The surface covered by this binder is a patch of β-strands and adjoining loops, rich in aromatic side chains, on a haemolysin activator HlyB C-terminal domain-containing protein from a Bacteroidales bacterium. The binder is a 63-residue, three-helix miniprotein that rests mainly on its first helix. All structures and binding outcomes described here are predictions from modelled interfaces, not measurements.

The target sequence is MTGKHSIGIQLNPYFDEALFKQISVKPVYALRYSYRINEHITIGPELSGYFAKVLNDDFTFGNFNAGGFFRYSFLPSARIRPFIELSPYYTYHYWKNFPEIAYSDQEPNGNMSFISGYAAPGISLFSKSGKISLDLFYKFSNKTFVNNNQSVFSYRLNFNF

The starting binder sequence is SPEEIEASMPFAALAIARGDPDGVREVLRQLREARAELDRDGADPKLAEKVDRNIAFAEEKLR

Predicted complex (target, then binder):
Amino acid sequence: MTGKHSIGIQLNPYFDEALFKQISVKPVYALRYSYRINEHITIGPELSGYFAKVLNDDFTFGNFNAGGFFRYSFLPSARIRPFIELSPYYTYHYWKNFPEIAYSDQEPNGNMSFISGYAAPGISLFSKSGKISLDLFYKFSNKTFVNNNQSVFSYRLNFNF
Amino acid sequence: SPEEIEASMPFAALAIARGDPDGVREVLRQLREARAELDRDGADPKLAEKVDRNIAFAEEKLR
């Protein structure tokens, strides 16, 4: 039987052509610590974000997010555990060498900060010992060009102890 | 949130300037959703104007 603690890691590479007519590589990352309050409820802090570089351009941008999550698990003793998760977070958004365009007065370098969040249904798949688990989930969040938690299918590897 | 919408406006303009018609149509859909949100929330008229300019830009691009 594992204890009440878990470390979770997410790393999801994405490519996005629609925004710039160019391939951009956007690794999306997360690191979380989870504490199981009881058999149903898990909470903890999470750090996440993305870095993006537009191919053939000096332009870069990204997010750094810091926040937490709340998870409710429906079948807490099963090997396959359905859950719903909510995560509010603070986003620090930055850009460098933003291109000049006619419809924008954006500074070439800058940053903005805002509050965001997601809701995510999912399942957790546990190993026999329970020491390793895999989350498969779908995030619902605000649809903006700067929010890396847009509606996407995601996975997270957890080390439970 | 209004701040997240505002942060997105220069990126939307860039996507319209460089995008293909399918990409620009998706950007336009997102802009219209953002505009509707600003109307419901009674947001700053200056931000609404920025969103409206991007909508007009996208519509012209698709003409």
């Amino acid at each position: 039987m594992t204890g009440k603690h878990s470390i979770g890691i997410q790393l999801n590479p994405y490519f996005d052509e629609a925004l710039f007519k160019q391939i951009s590589v956007k690794p999306v990352y997360a690191l979380r610590y989870s504490y199981r309050i009881n058999e149903h409820i898990t909470i903890g802090p999470e750090l996440s974000g993305y870095f993006a570089k537009v191919l053939n351009d000096d332009f870069t941008f990204g997010n750094f997010n810091a926040g937490g999550f709340f998870r409710y698990s429906f079948l807490p003793s099963a090997r396959i555990r359905p859950f719903i998760e909510l995560s509010p977070y603070y986003t620090y958004h930055y850009w460098k060498n933003f291109p000049e365009i006619a419809y924008s007065d954006q500074e070439p370098n800058g940053n903005m900060s805002f509050i965001s969040g997601y809701a995510a249904p999912g399942i957790s798949l546990f190993s026999k010992s329970g020491k390793i688990s895999l989350d498969l989930f779908y995030k619902f969040s605000n649809k903006t060009f700067v929010n890396n938690n847009q509606s996407v299918f995601s996975y997270r590897l957890n080390f439970n102890f | 949130s209004p701040e997240e919408i505002e942060a997105s406006m220069p990126f939307a303009a860039l996507a319209i300037a460089r995008g293909d018609p399918d990409g620009v149509r998706e950007v336009l859909r997102q802009l219209r959703e953002a505009r509707a949100e600003l109307d419901r929330d009674g947001a700053d008229p200056k931000l609404a104007e920025k969103v409206d300019r991007n909508i007009a830009f996208a519509e012209e691009k698709l003409r």

Each design mutates the best binder so far, called the parent sequence, and is compared with it. Mutated positions always belong to the binder, and the residues they contact belong to the target.

The first design is E4Q/P10G/A13D/R29K. In helix 1, Glu4 hydrogen-bonds to the target's Asn142 and Thr144, Pro10 lies against Phe98 and Gln106, and Ala13 grazes the Tyr103 loop; Arg29, in helix 2, is near the like-charged Lys143. For this variant, predicted binding deteriorates. No reliable pose emerges, although glycine plausibly removes packing and makes the helix more flexible.

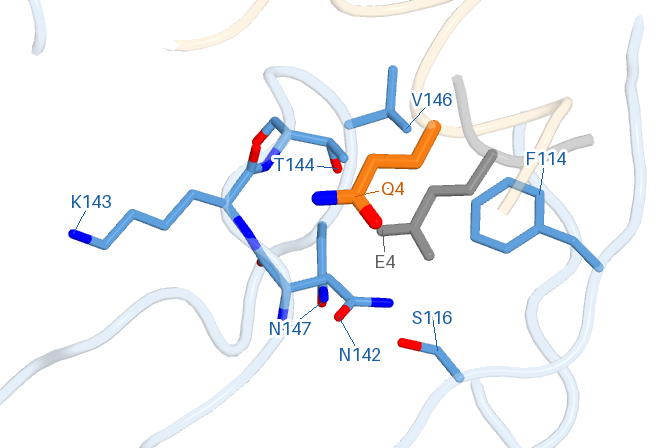
E4Q is laid onto the earlier design's pose near target Phe114, Asn142 and Thr144, with the old side chain gray, the new one orange and target residues blue. In every panel, a dashed line is a polar contact in that particular model; the text counts only contacts that most of the models share.

E4L/S8F/P10V/A12W replaces Glu4 and Pro10 along with Ser8 and Ala12, two small residues beside the target's Phe145. Basically, the set pushes predicted binding sharply downward. The model cannot place the binder with confidence, perhaps because two new aromatic rings crowd the Phe145 loop.

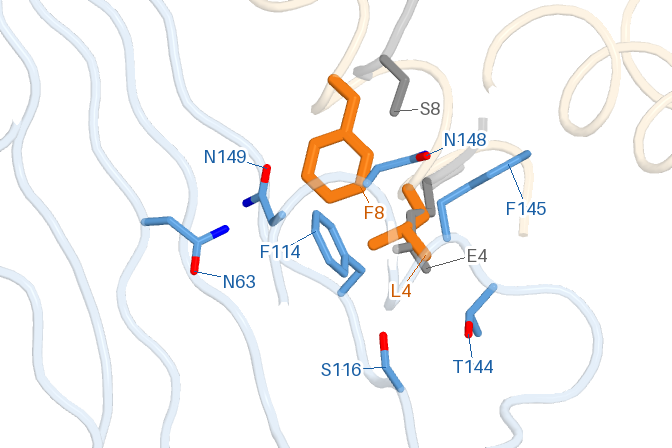
E4L and S8F are shown with target Phe114, Thr144 and Phe145.

A13D/A15L alters Ala13, at the edge of the target's Tyr103 loop, and Ala15, which touches Leu19. Applied to this binder, the pair is predicted to be detrimental. Asp13 hydrogen-bonds to Tyr103 and Ser104, and Leu15 extends to Gln22 and Phe145, while the binder's Phe11 loses Phe98. The added contacts do not explain the decline, though partly burying a carboxylate could be costly.

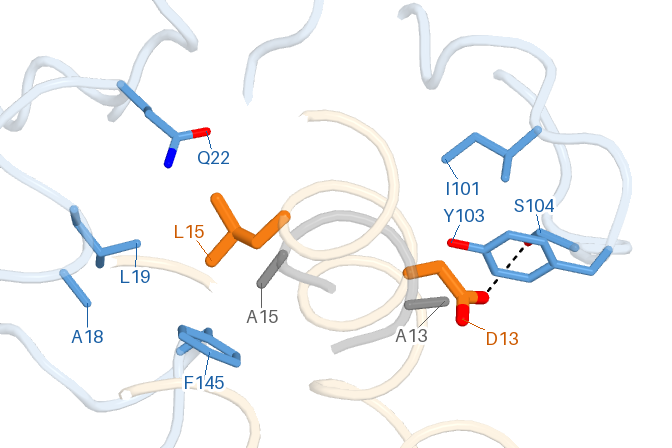
A15L and A13D are shown with target Leu19, Gln22, Tyr103 and Ser104.

E4Y/A12K removes the hydrogen-bonding Glu4 and lengthens Ala12, which sits against the target's Phe145. It seems that these mutations, placed in the parent sequence, are unfavorable to predicted binding. With no dependable pose, the cause is uncertain, but lysine is a doubtful substitute for a small nonpolar contact.

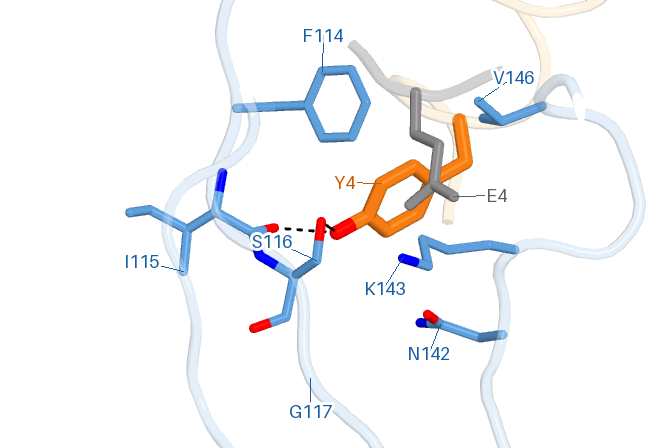
E4Y is shown with target Phe114, Ser116 and Asn142.

In E3P/F11L/D41E/F57V, the most enclosed position is Phe11, surrounded by the target's Phe59, Phe61, His93, Phe98, Phe145 and Val146. Glu3 skims Met112 and Phe114, Asp41 has no stable partner, and Phe57 in helix 3 touches Tyr103. Engineered into the parent sequence, the mutations tighten predicted binding. Leu11 contacts Phe20, Phe59, Phe61 and Phe145, Val57 keeps Tyr103, and the binder's Ala13 gains a backbone hydrogen bond to Tyr103. A smaller residue at 11 may let the helix settle better, and proline suits a helix start, but no mutation is isolated. This design becomes the parent sequence.

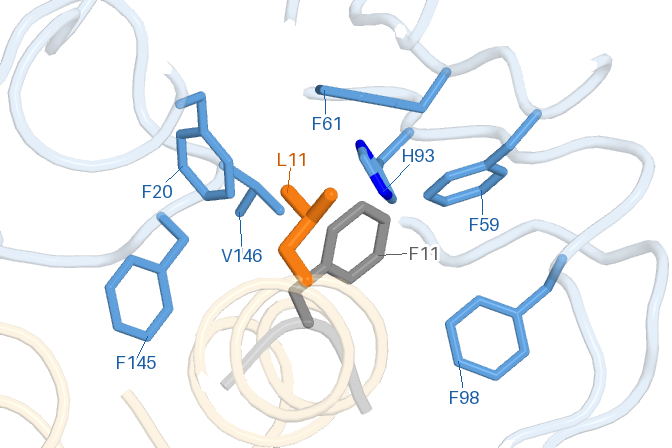
F11L is shown with target Phe20, Phe59, Phe61 and Phe145.

L14Y/A15L changes neighbours in helix 1: Leu14 contacts the target's Val54, Phe59 and Ile101, and Ala15 now touches Phe20. It seems that this variant binds more strongly than the parent sequence in the model. Tyr14 lies against Val54, Phe59 and Pro99 and hydrogen-bonds to Asp57, while Leu15 reaches Leu19 and Gln22. Tyrosine probably suits a nonpolar site with an acidic rim. Both mutations are carried forward, although the earlier A15L design shows that Leu15 does not guarantee a gain.

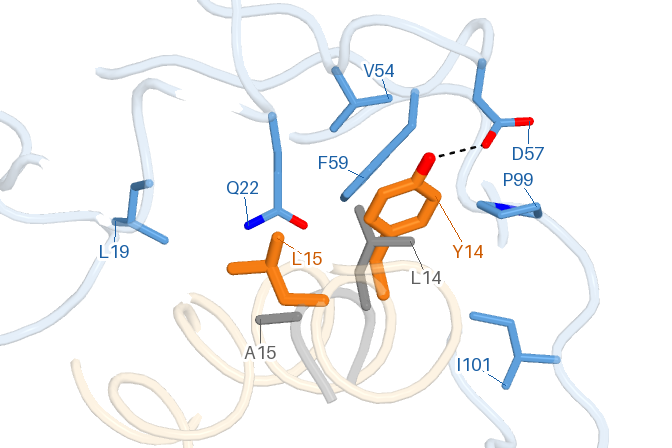
L14Y and A15L are shown with target Leu19, Gln22, Asp57 and Phe59.

L11H/L15I/I16L/R53Q replaces three nonpolar contacts, Leu11 with the target's Ile23, Phe61 and Phe145, Leu15 with Leu19 and Gln22, and Ile16 with Tyr103, as well as the Arg53 salt bridge to Asp105. For this variant, predicted binding deteriorates greatly. His11 hydrogen-bonds to His93 but puts a polar ring among hydrophobic groups. Gln53 finds no partner, and the binder's Arg18 loses its salt bridge to Asp57. Polar burial and lost charge pairs may both contribute.

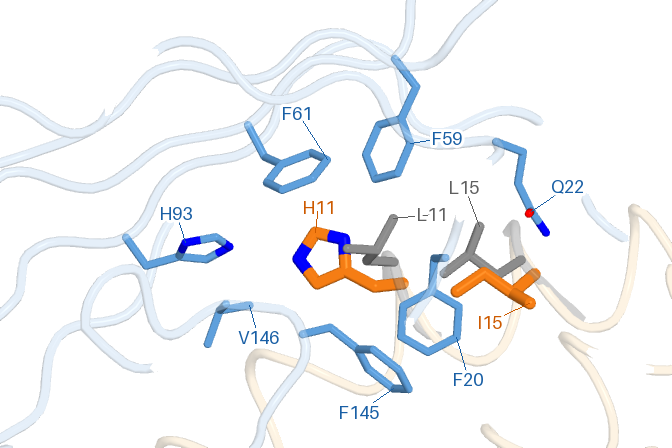
L11H and L15I are shown with target Phe20, Phe61, His93 and Phe145.

P10L/A13H enlarges two residues touching the target's Phe98, of which Pro10 also meets Trp95 and Gln106, and Ala13 meets Tyr103. Basically, the pair drives predicted binding far downward. Leu10 adds Phe59 and His13 hydrogen-bonds to Ser104, but the binder's Ala7 loses His93 and Arg53 loses Asp105. The larger side chains may shift the helix from its seat.

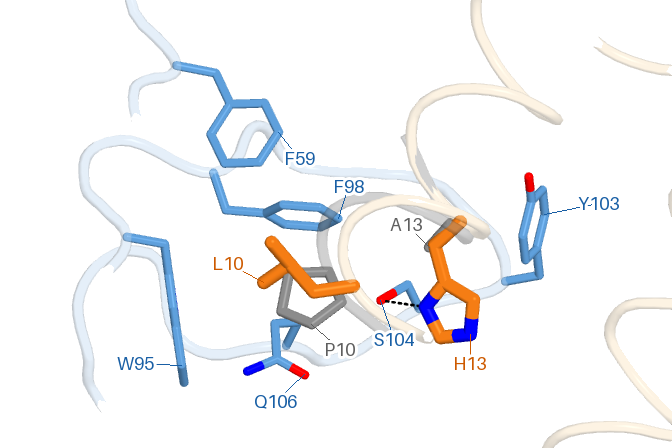
P10L and A13H are shown with target Trp95, Phe98, Tyr103 and Ser104.

A7L/A17E concerns Ala7, which faces the target's His93, Met112 and Phe114, and Ala17, which touches Ile101 and Tyr103. Applied to this binder, it is predicted to be highly detrimental. Leu7 gains no partners, Glu17 keeps only Ile101, and the binder's Pro10 leaves Trp95. Extra bulk at position 7 may hold the helix away from the strands.

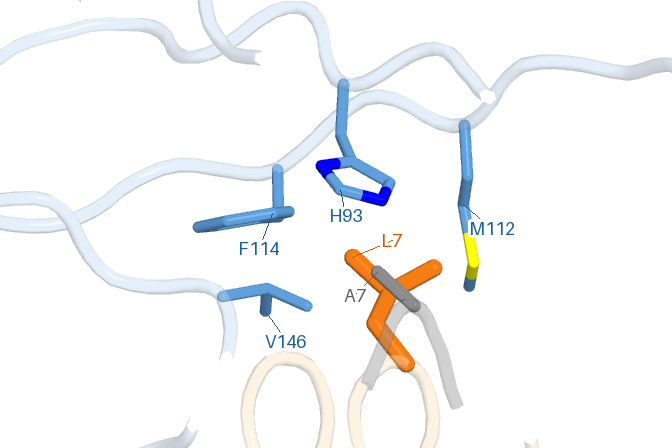
A7L is shown with target His93, Met112 and Phe114.

E6R/P10K/R29K/Q30M changes Glu6, against the target's Met112, Pro10, against Trp95 and Phe98, the unengaged Arg29, and Gln30, which hydrogen-bonds to the Phe145 backbone. It seems that this set is unfavorable to modelled binding. Lys10 hydrogen-bonds to His93 but brings charge into an aromatic site, and Met30 trades its hydrogen bond for packing along Lys143 to Phe145. Either exchange could be costly.

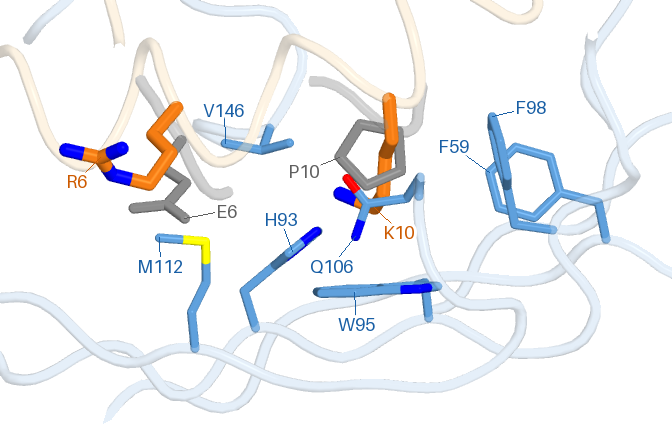
P10K and E6R are shown with target His93, Trp95, Phe98 and Met112.

E4R/G23V reverses the charge of Glu4, still hydrogen-bonded to the target's Asn142 and Thr144, and enlarges Gly23 in helix 2, which just reaches Ala18. Engineered into the parent sequence, the mutations roughly preserve predicted binding, and they are not retained. Arg4 lies along Phe114, Asn142 and Thr144 without those bonds, and Val23 touches Gln22. The bonds may be dispensable, or new packing may offset their loss.

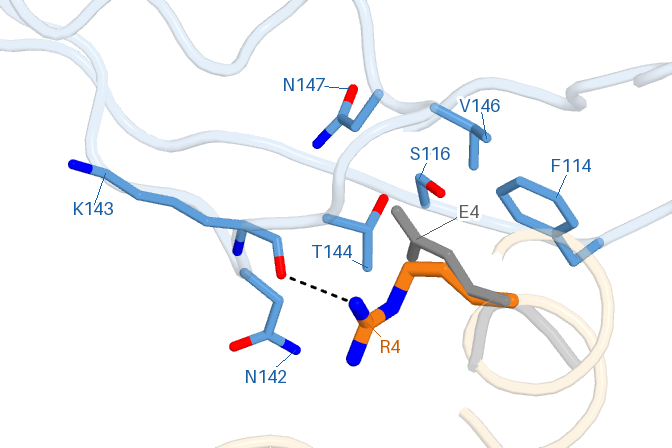
E4R is shown with target Phe114, Asn142 and Thr144.

A7I/L11F/Y14F/V57D alters Ala7 by the target's His93, Leu11 by Phe61, Tyr14 with its hydrogen bond to Asp57, and Val57 on Tyr103. It seems that this variant binds much less strongly than the parent sequence in the model. Ile7 adds no partners, Phe11 regains its original aromatic surroundings, Phe14 cannot hydrogen-bond, and the binder's new Asp57 scarcely reaches Tyr103. Crowding and lost contacts are both plausible causes.

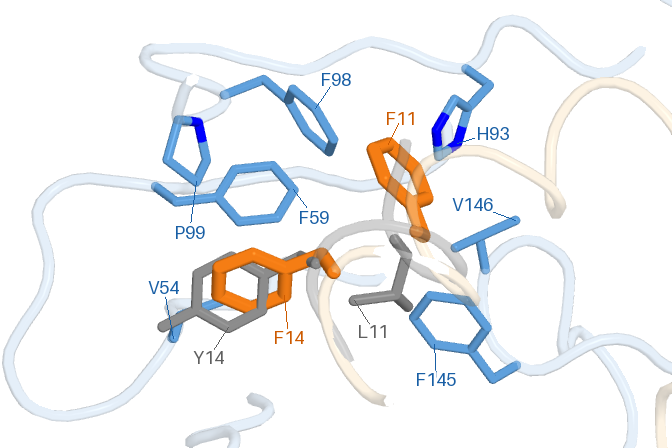
Y14F and L11F are shown with target Val54, Phe59, Phe98 and Phe145.

E4Y/A7V/P10L/Q30F replaces Glu4 and Gln30, both hydrogen-bonded to the target's Phe145 loop, and Ala7 and Pro10, which touch His93 and Trp95 respectively. For this variant, predicted binding falls steeply. Tyr4 hydrogen-bonds to Ser116, but Phe30 offers only packing, and the binder's Arg18 loses Asp57. Val7 and Leu10 keep the old partners, so their bulk may be displacing contacts further along the helix.

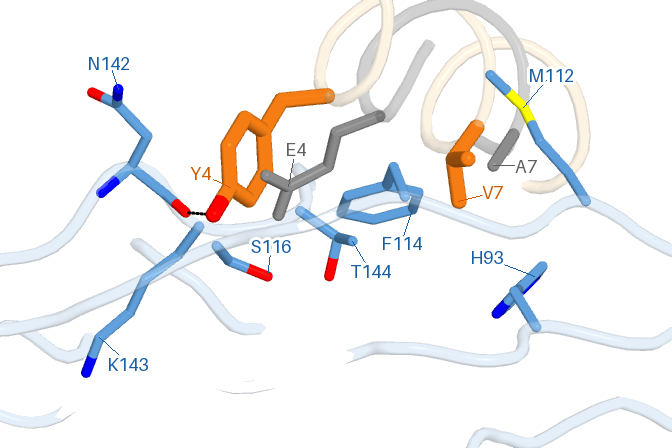
E4Y and A7V are shown with target His93, Met112, Phe114 and Ser116.

E4F/E6V/A7E/L15W changes three residues over the target's Met112 and Phe114, together with Leu15 beside Leu19 and Gln22. Basically, the combination pushes predicted binding far downward. No trustworthy pose is found. A carboxylate in the close, largely nonpolar site of Ala7 is one likely liability, and the bulk of Trp15 another.

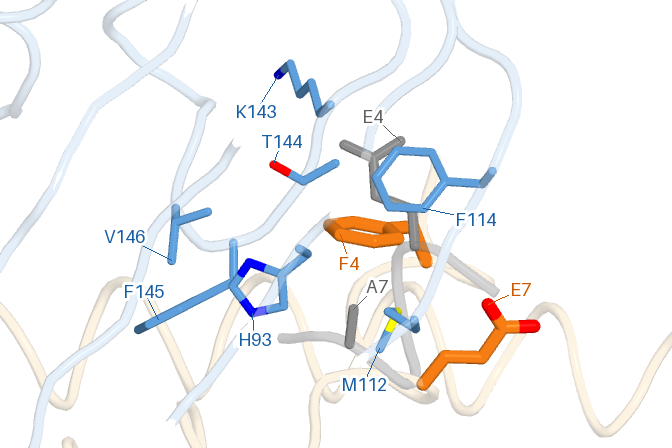
E4F and A7E are shown with target His93, Met112 and Phe114.

E4Q/P10T/D22N/R53K substitutes Glu4 by the target's Thr144, Pro10 by Trp95, Asp22 at the fringe near Lys21, and Arg53, paired with Asp105. Applied to this binder, it is predicted to be detrimental. Gln4 hydrogen-bonds to Ser116 and Thr10 to Gln106, but Lys53 rests on Tyr103 without a salt bridge. The binder's Ala7, Leu11 and Ala13 each lose a packing contact, suggesting a poorer fit of helix 1.

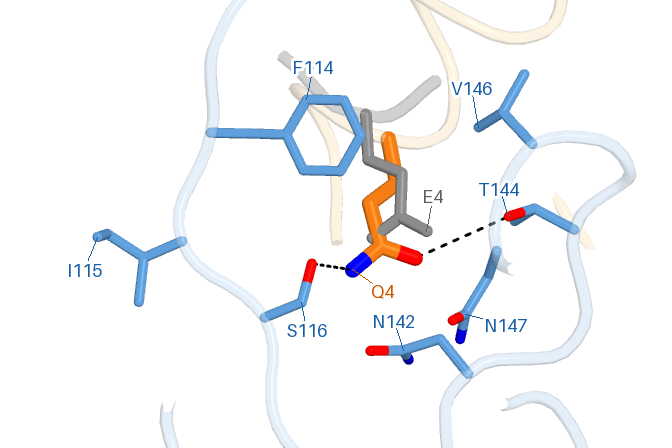
E4Q is shown with target Phe114, Ser116, Asn142 and Thr144.

A12V/A17D/G23A/A36E involves Ala12 and Ala36, which have no stable partners in this parent sequence, Ala17, against the target's Ile101 and Tyr103, and Gly23, near Ala18. It seems that the set is favorable to predicted binding. Val12 reaches Phe145, Ala23 meets Phe20, and Asp17 keeps both partners while adding a backbone hydrogen bond to Tyr103; Glu36 stays clear. Modest enlargements probably fill gaps that the longer Trp12, Lys12 and Glu17 may have overshot, although credit cannot be divided. All four are carried forward.

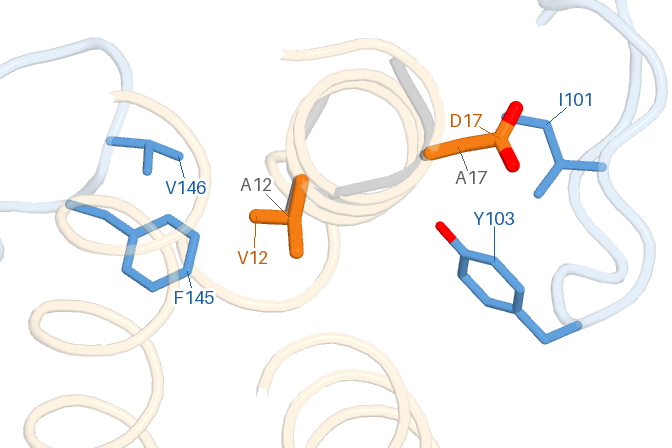
A17D and A12V are shown with target Ile101, Tyr103 and Phe145.

L11F/E26L changes Leu11, against the target's Ile23 and Phe61, and Glu26 in helix 2, against Leu19 and Phe20. Engineered into the parent sequence, the pair loosens predicted binding. Phe11 adds Leu19 and Phe145, but the binder's Leu15, Leu26 and Val27 all lose Phe20. Disturbed packing around that ring may outweigh the gains.

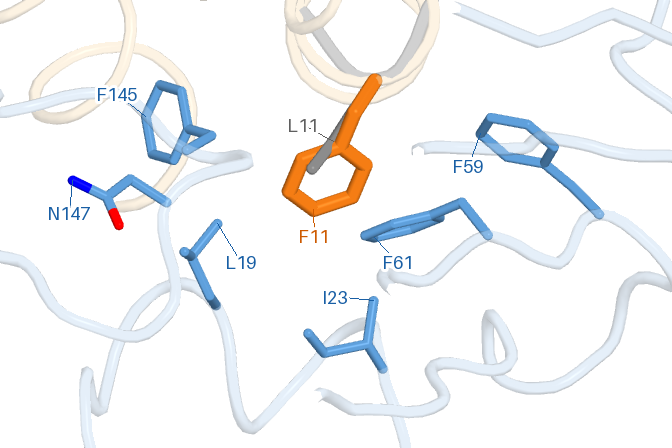
L11F is shown with target Leu19, Ile23, Phe61 and Phe145.

I16M/D20R replaces Ile16, on the target's Tyr103, and the loop residue Asp20, which forms a salt bridge with Lys21. It seems that this variant binds less strongly than the parent sequence in the model. Met16 keeps Tyr103, whereas Arg20, despite a backbone hydrogen bond to Gln22, sets a positive charge beside Lys21. Turning attraction into repulsion is the likeliest cause.

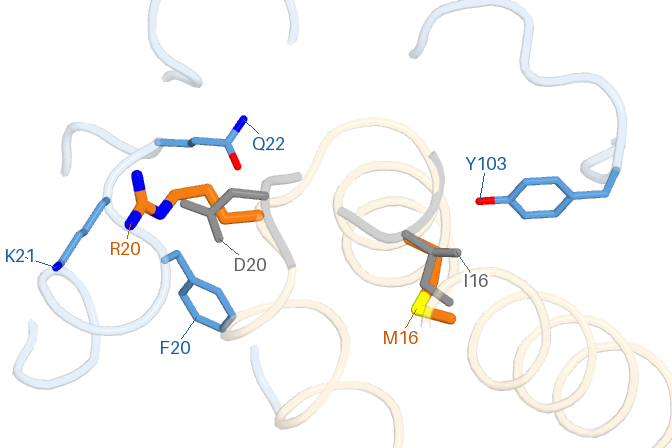
D20R and I16M are shown with target Lys21, Gln22 and Tyr103.

The best design overall combines E3P/F11L/D41E/F57V, L14Y/A15L and A12V/A17D/G23A/A36E. It has a confidently modelled interface and is predicted to bind far better than the starting binder.

Its sequence is SPPEIEASMPLVAYLIDRGDPDAVREVLRQLREAREELDREGADPKLAEKVDRNIAVAEEKLR

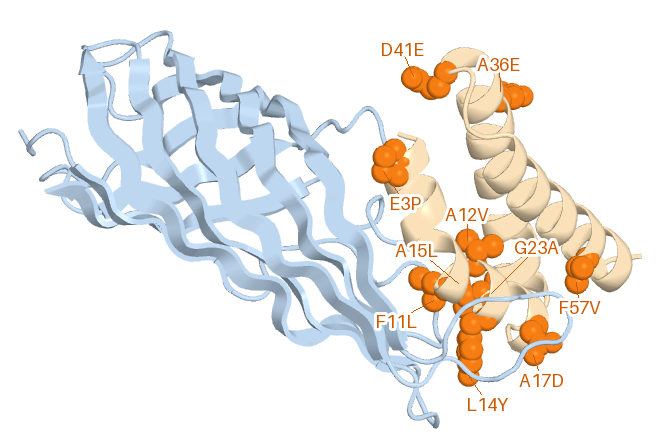
The final complex is shown with the target pale blue, the binder pale orange and side chains that differ from the start as orange spheres.

Because mutations were always made in groups, the preferences of this target are inferences. The predictions favor a first helix with compact residues along its contact face: Ala7 against the target's His93, Met112 and Phe114, Pro10 against Trp95 and Phe98, and Ala13 against Phe98 and Tyr103. Every design that replaced one of these has weaker predicted binding. Moderate aliphatic side chains suit the neighbouring sites, with Leu11 on the target's Ile23 and Phe61, Val12 on Phe145 and Leu15 on Phe20, supported by Ala23 from helix 2 and by Ile16 and Val57 on Tyr103.

At the rim, the predictions favor matched polar groups: the binder's Tyr14 and Arg18 toward the target's Asp57, Asp20 toward Lys21, and Asp17 and Arg53 beside Tyr103. They argue against added bulk at binder positions 7, 10 and 13, rings at 11 and 12, charged or polar groups buried among the target's aromatic residues, and a positive charge facing its Lys21.